Substitutions in a minibinder for a NUDIX hydrolase

The target is a NUDIX hydrolase from Streptomycetaceae.

Target sequence: MLYPLPEILTNPPRRRLGHQALVLNSDGAVLLLETTHKNGHTLPGGNAERDELPHLAARRHTETQTGLVLPLRTLLATDYTDTRLLPEAVHFVYWGSRLTRAQETTVARHLPPPHVTGLHWVPEARLPDVMATHQHRRTTQALTALARGAHLPFLLRGIPAE

Starting binder: SVIKKLKRRFDEAKVRLIANGVSEKEVEELEEEIFELNDELFGNEAGYTEEEKEIAYRMVMKALDIWADALLEKARRRRRRRRRRR

The predicted pose of the binder on its target:
């Protein structure tokens, strides 16, 4: 008969993990999604599935939503959020790319999933016009980190993810 | 859409709250909390059915009602204190 496992191993405290990508066009405008269910536009992204590596979740969601295949190997921001009704979350913002013209065409031609009703290029100065406050604050910090060259590697067991 | 209903419902609550002495700052904080709750609830649920989305929407609506009522009561207490000080 096996000893029962400690609760910390079988039912550890839960946190939600969000994964988003910062993508810029050639003019420096930010790629945002319009969706059926959110207030304002948001960065491409979504949750990891069970047993899905975080950066691979970011790649999958970004490709599905925008048509772009991006490495998403470095982080620009981590954002701890706390809501009164949901478990706490950490949102990761990955550096995507400043796009080539070919990649911009890929986005323009992409047919996104039904819950994504628009793809928009938004200059930094106009972000507060189209984003909810919490999304705008997060995006602004990611842009600041990018401008400073302050990327951090996304690591898997201490090794930069591929 | 469900998000359009929530926005309309919030705008109605905002008018009522301001008319009853809740500050613009308090209303802004409520707005931020409600829409952050909505965004956190929905932002990662690509696999939700339409029924599940409706249930989640009702949860956000209930939170709005409860939190707005708390702000109204707080404003009523401020008015009673000011009348007693006169």
């Amino acid at each position: 008969m096996l000893y029962p496992l400690p609760e910390i191993l079988t039912n550890p405290p839960r946190r939600r993990l969000g994964h988003q990508a910062l993508v810029l066009n050639s003019d420096g405008a930010v790629l945002l999604l319009e969706t059926t269910h959110k207030n304002g536009h948001t960065l491409p992204g979504g949750n990891a599935e069970r047993d899905e590596l975080p950066h691979l979740a970011a790649r999958r969601h970004t490709e599905t939503q925008t048509g772009l295949v991006l490495p998403l190997r470095t982080l620009l921001a981590t954002d701890y959020t706390d809501t009164r009704l949901l478990p706490e979350a950490v949102h990761f913002v990955y550096w995507g790319s400043r796009l080539t013209r070919a990649q911009e065409t890929t986005v323009a031609r992409h047919l996104p999933p039904p819950h994504v009703t628009g793809l928009h290029w938004v200059p930094e100065a106009r972000l507060p016009d189209v984003m909810a406050t919490h999304q705008h604050r997060r995006t602004t910090q990611a842009l600041t980190a990018l401008a400073r060259g302050a990327h951090l590697p996304f690591l898997l067991r201490g090794i930069p993810a591929e | 859409s469900v998000i359009k209903k929530l926005k309309r419902r919030f705008d109605e609550a905002k008018v009522r709250l301001i008319a009853n002495g809740v500050s613009e700052k308090e209303v802004e904080e409520l707005e931020e909390e409600i829409f952050e709750l909505n965004d956190e609830l929905f932002g990662n649920e690509a696999g939700y059915t339409e029924e599940e989305k409706e249930i989640a929407y009702r949860m956000v609506m209930k939170a709005l009602d409860i939190w707005a009522d708390a702000l109204l009561e707080k404003a009523r207490r401020r008015r009673r204190r000011r009348r007693r000080r006169r």

The structures and binding effects described here all come from computation, and none has been measured.

1. How would E40->D change the starting binder's engagement with the target? Prediction: it weakens engagement. Binder E40 forms a salt bridge with target R16 and a hydrogen bond with target H91. Aspartate keeps the charge but is a carbon shorter, so it may not reach them. The variant cannot be placed reliably, and the starting design remains the incumbent, the best so far.

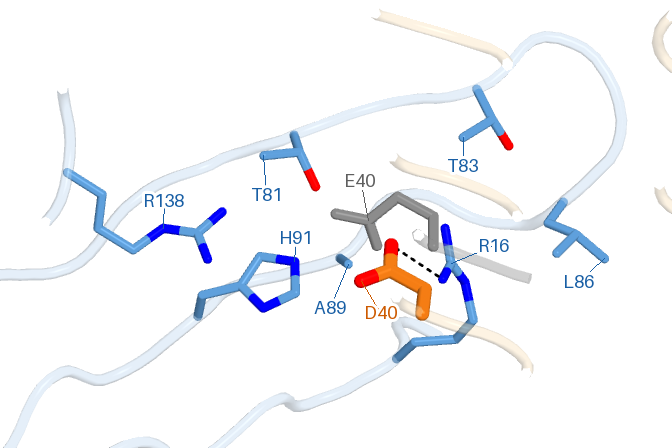
E40->D near target R16 and H91, with the old side chain gray, the new one orange and target residues blue. Each close-up shows one of several predicted models, with close polar atoms joined by dashes; the discussion ignores those that don't recur across predictions.

2. Is the D39->F variant at least as good as the incumbent? Prediction: no, it falls short. Binder D39 hydrogen-bonds to target H134 and the backbone of target N39. Phenylalanine adds bulk and can make neither bond, which may be why no dependable binding position emerges.

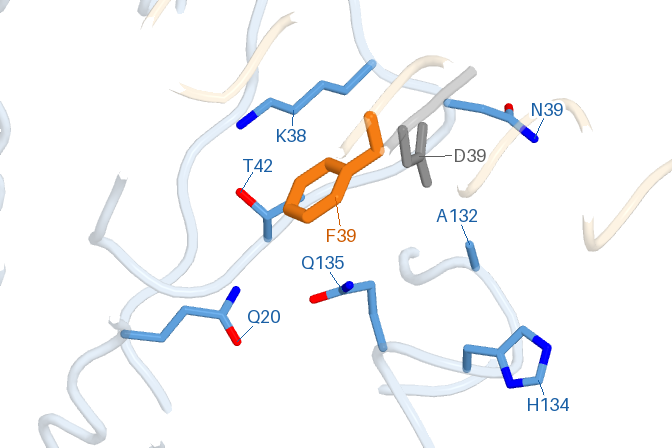
D39->F with target K38, N39 and H134.

3. True or false: N38->S with E40->F makes a weaker binder. Prediction: true, it becomes weaker. Binder N38 hydrogen-bonds to the backbone of target H37, which a shorter serine might miss, and phenylalanine cannot replace E40's salt bridge to target R16. The variant's placement is uncertain, and either substitution could be responsible.

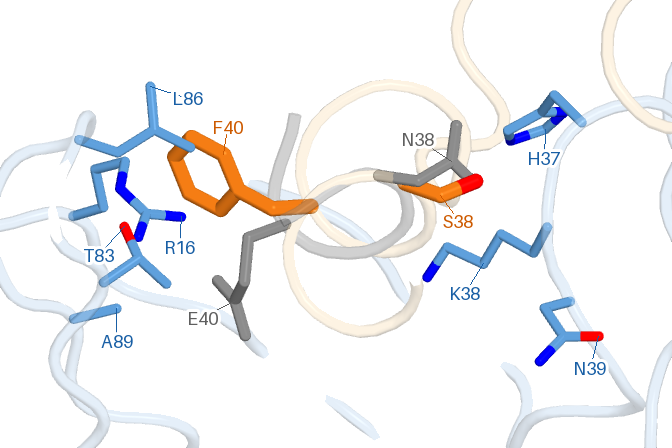
N38->S and E40->F, overlaid on the earlier pose, near target R16 and H37.

4. Would E36->D with L37->S be a stronger or a weaker candidate? Prediction: weaker, it seems. Binder E36 rests against target H134, and binder L37 against target L85 and L86. Both replacements are smaller, and serine puts a polar group beside the target's leucines. Lost packing is a plausible cause, but there is no reliable complex to confirm it.

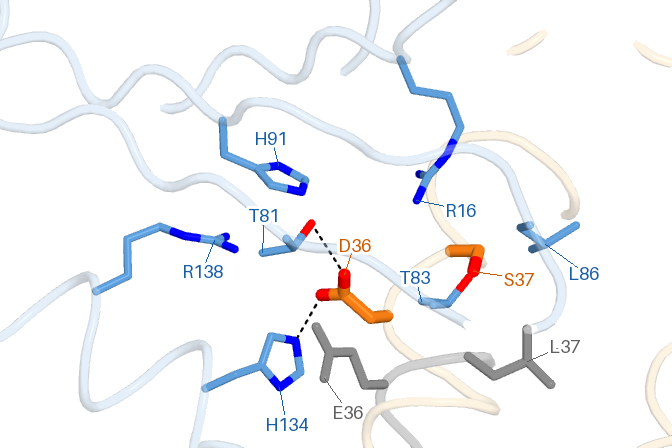
E36->D and L37->S with target T83, L86 and H134.

5. How would I3->F, D39->E and F42->K together change engagement? Prediction: they weaken it. Binder I3 and F42 both lie against the target loop carrying H37, while D39 hydrogen-bonds nearby. A bulkier ring, a longer acid and a positive charge near target K38 could each disturb that fit. The variant finds no convincing arrangement on the target.

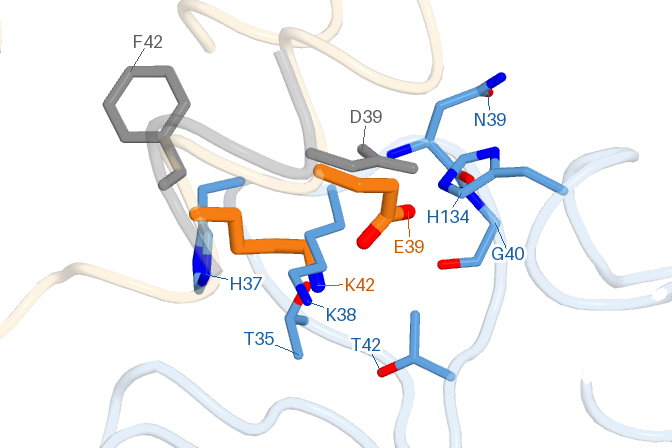
D39->E and F42->K, overlaid on the earlier pose, near target H37, K38 and H134.

6. Does L41->Y at least equal the incumbent? Prediction: no, it falls short. Binder L41 meets target L86 in a simple hydrophobic contact. Tyrosine may be too large or too polar for that spot, though the modelled placement is too uncertain to say.

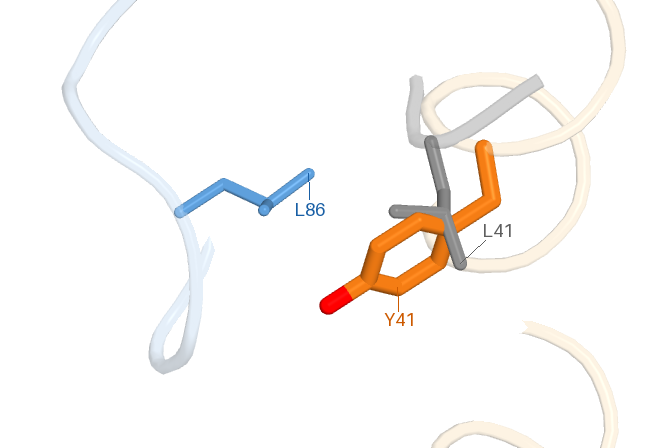
L41->Y, overlaid on the earlier pose, beside target L86.

7. True or false: K7->M weakens the binder. Prediction: false; its binding barely shifts. Binder K7 touches and hydrogen-bonds to target N39, whereas methionine makes no lasting contact. Binder E32 also loses touch with target T133. Those contacts appear dispensable, and the incumbent stays.

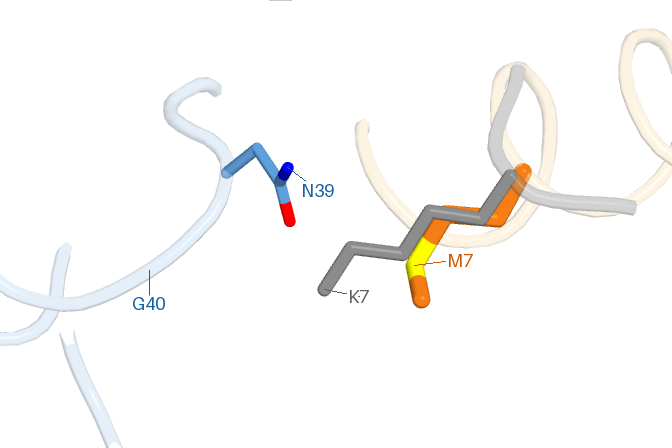
K7->M beside target N39 and G40.

8. Would K7->V with A70->E be a stronger or a weaker candidate? Prediction: stronger, it seems. Valine only grazes target N39, but binder position 70, previously out of contact, now forms a salt bridge with target R84. Binder F42 also gains contact with target K38, and binder K53 with target H37. The salt bridge is an appealing explanation, although neither substitution is tested alone. Both carry into the new incumbent.

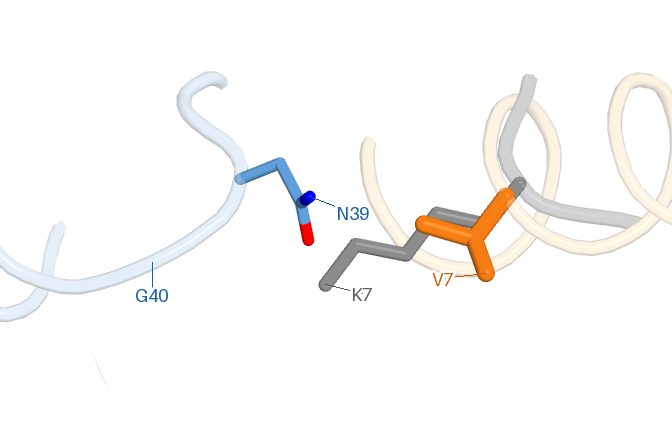
K7->V beside target N39 and G40.

9. What would F42->Y, E45->H and W67->Q do to engagement? Prediction: they weaken it. In the incumbent, binder F42 leans on target H37 and K38, E45 hydrogen-bonds to target T36 and H37, and W67 covers target R84 and L85. Glutamine gives up that broad aromatic surface, which is one possible cause. The variant has no trustworthy pose, leaving the blame unassigned.

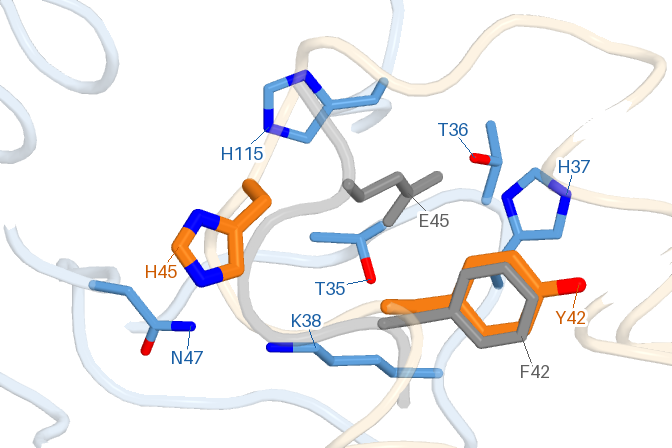
F42->Y and E45->H, overlaid on the earlier pose, near target T36, H37, K38 and H115.

10. Does a variant with F42->Y, E45->Q and A46->E reach the incumbent's level? Prediction: yes, it roughly matches it. Tyrosine keeps contact with target H37 but not K38, glutamine loses E45's hydrogen bonds, and binder K53 leaves target H37. Possibly in compensation, binder E46 hydrogen-bonds to target T64 and settles against target H115. F42->Y is thus tolerated in this company, but the incumbent is retained.

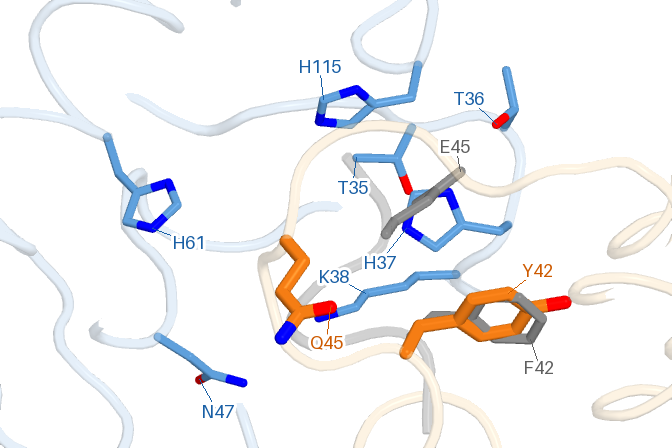
F42->Y and E45->Q with target T36, H37, K38 and H115.

11. True or false: E33->N with E36->Y weakens the binder. Prediction: true, it becomes weaker. Asparagine loses binder E33's faint contact with target R84. Tyrosine stays against target H134 and adds a hydrogen bond to target T81, but binder L37 loses target T83 and binder F42 loses target K38. The large ring may nudge the helix out of place, though the two substitutions cannot be separated.

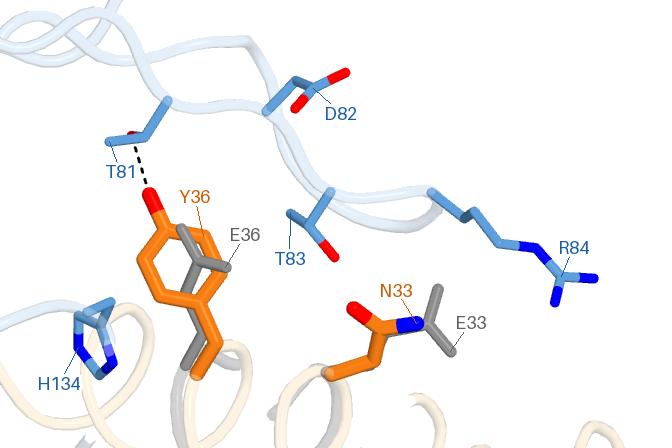
E33->N and E36->Y with target T81, R84 and H134.

12. Would L37->A be a stronger or a weaker candidate? Prediction: neither; it seems equivalent. Binder L37 touches target T83 and L86, while alanine touches target L85 instead. Binder D39 trades its hydrogen bond with target H134 for one with the backbone of target N39. A small nonpolar residue appears sufficient here, so size alone at position 37 probably does not explain variant 4. The incumbent keeps its leucine.

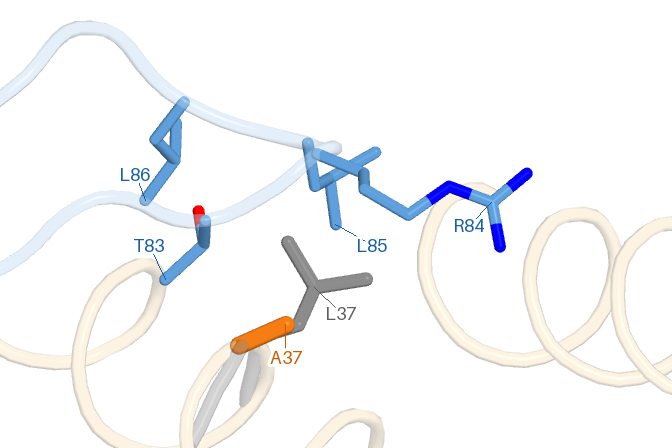
L37->A with target T83, L85 and L86.

13. How would E36->I and G43->D change engagement? Prediction: they strengthen it. Isoleucine keeps the contact with target H134 without carrying a charge, and aspartate forms a salt bridge with target K38, which glycine only brushed. Binder D39 and N44 gain hydrogen bonds to target Q135 and N47 respectively, while binder L37 loses target T83. Either substitution could drive the predicted gain, and both join the incumbent.

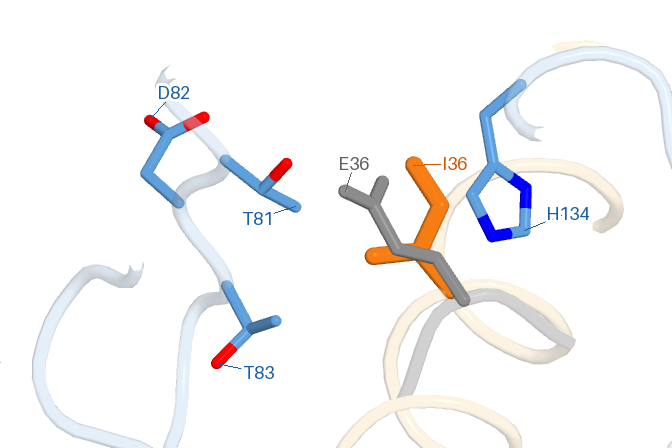
E36->I with target T81, T83 and H134.

14. Is a variant with E32->D, E50->D and K53->I at least as good as the incumbent? Prediction: yes, and it surpasses it. Binder D32 preserves the salt bridge with target R137, and position 50 remains out of contact. Isoleucine sits against target H37, which lysine was only skimming. Binder I36 reaches target T83 and binder E40 bonds to target T81, although binder N44 lets go of target N47 and D39 loses its packing with target H134. Better cover for H37 may help, but the credit is shared, and all three carry forward.

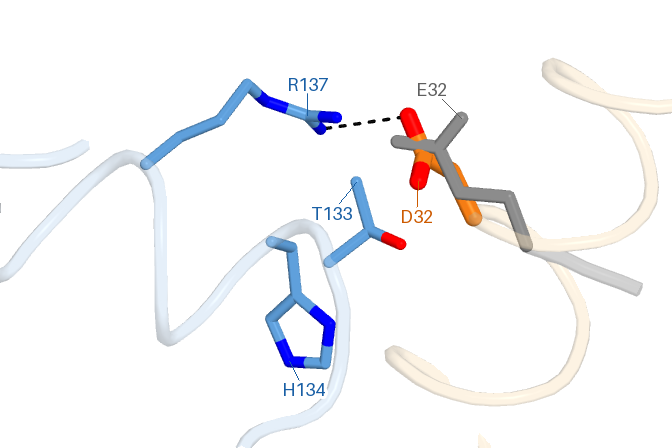
E32->D with target T133, H134 and R137.

15. True or false: W67->Y weakens the binder. Prediction: false, it becomes stronger. Tyrosine stays against target R84 but gives up target L85. Binder E33 exchanges its salt bridge with R84 for a hydrogen bond to that residue's backbone and contact with target T83, while binder I36 reaches target T81. The smaller ring may let the neighboring helix sit closer. This variant becomes the incumbent.

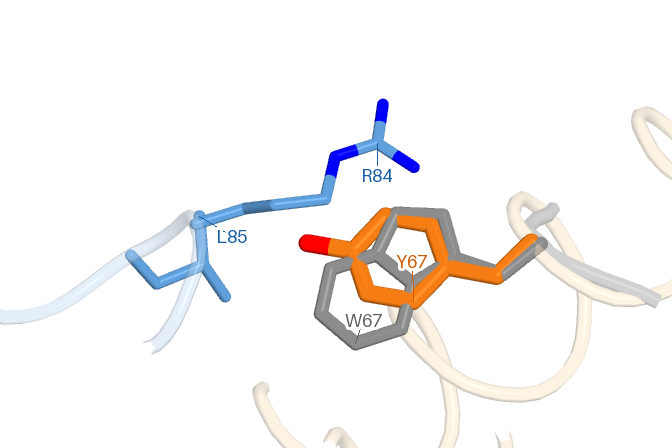
W67->Y with target R84 and L85.

16. Would E33->D with I53->G be a stronger or a weaker candidate? Prediction: much weaker, it seems. Aspartate forms a salt bridge with target R84 but loses the backbone bond and the contact with target T83. Glycine leaves target H37 and may also destabilize its own helix. Binder I36 and E40 both lose target T81, and E40 loses its packing with target H91. New contacts with target L85 and L86 apparently do not compensate.

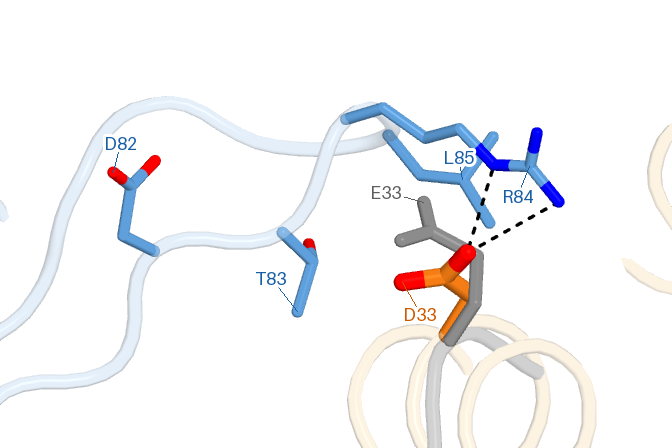
E33->D with target T83, R84 and L85.

17. How would I3->Q and E33->Y change engagement? Prediction: they weaken it. Glutamine hydrogen-bonds to the backbone of target T36 and K38 but covers less of that loop than isoleucine. Tyrosine lies against target D82 and R84, without E33's backbone bond. Binder V7, E31 and F42 lose contact with target N39, T133 and K38 respectively. Binder E45 and Y67 gain hydrogen bonds to the target's backbone, so the contacts do not fully explain the outcome.

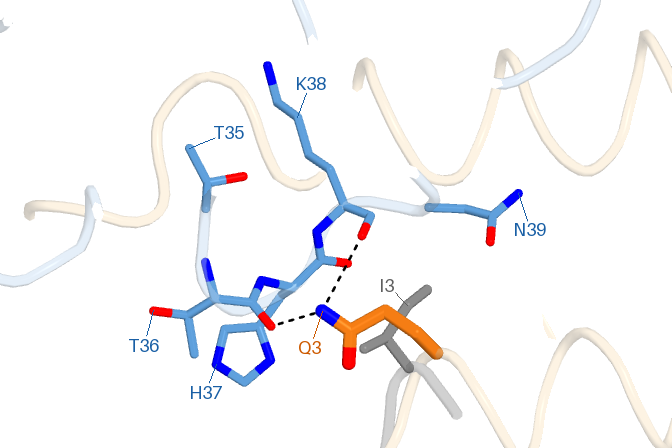
I3->Q with target T36, H37, K38 and N39.

The best design is variant 15, which is predicted to bind far better than the start. It carries K7->V, E32->D, E36->I, G43->D, E50->D, K53->I, W67->Y and A70->E.

Final binder: SVIKKLVRRFDEAKVRLIANGVSEKEVEELEDEIFILNDELFDNEAGYTDEEIEIAYRMVMKALDIYADELLEKARRRRRRRRRRR

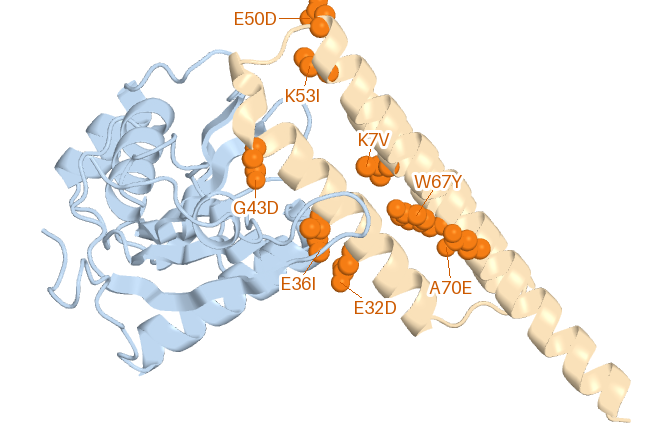
The final complex, with the target pale blue, the binder pale orange and side chains that differ from the start as orange spheres.

The predictions favor acidic binder residues facing the target's basic ones: E40 at R16, D43 at K38, D32 at R137 and E70 at R84. They also favor binder D39 bonding to target H134 and Q135, and binder E33 reaching the backbone of target R84.

Around these, the modelled interface prefers hydrophobic cover. Binder I3, F42 and I53 surround target H37, binder I36 meets target T81, T83 and H134, and binder L41 meets target L86. Tyrosine is favored over tryptophan at binder position 67, while position 7 tolerates methionine and position 37 alanine.

The clearest things to avoid, each predicted to hurt on its own, are shortening E40 and placing an aromatic ring at 39 or 41. Replacing I3 or E33, or putting glycine at 53, also looks risky, though that evidence comes only from combined substitutions.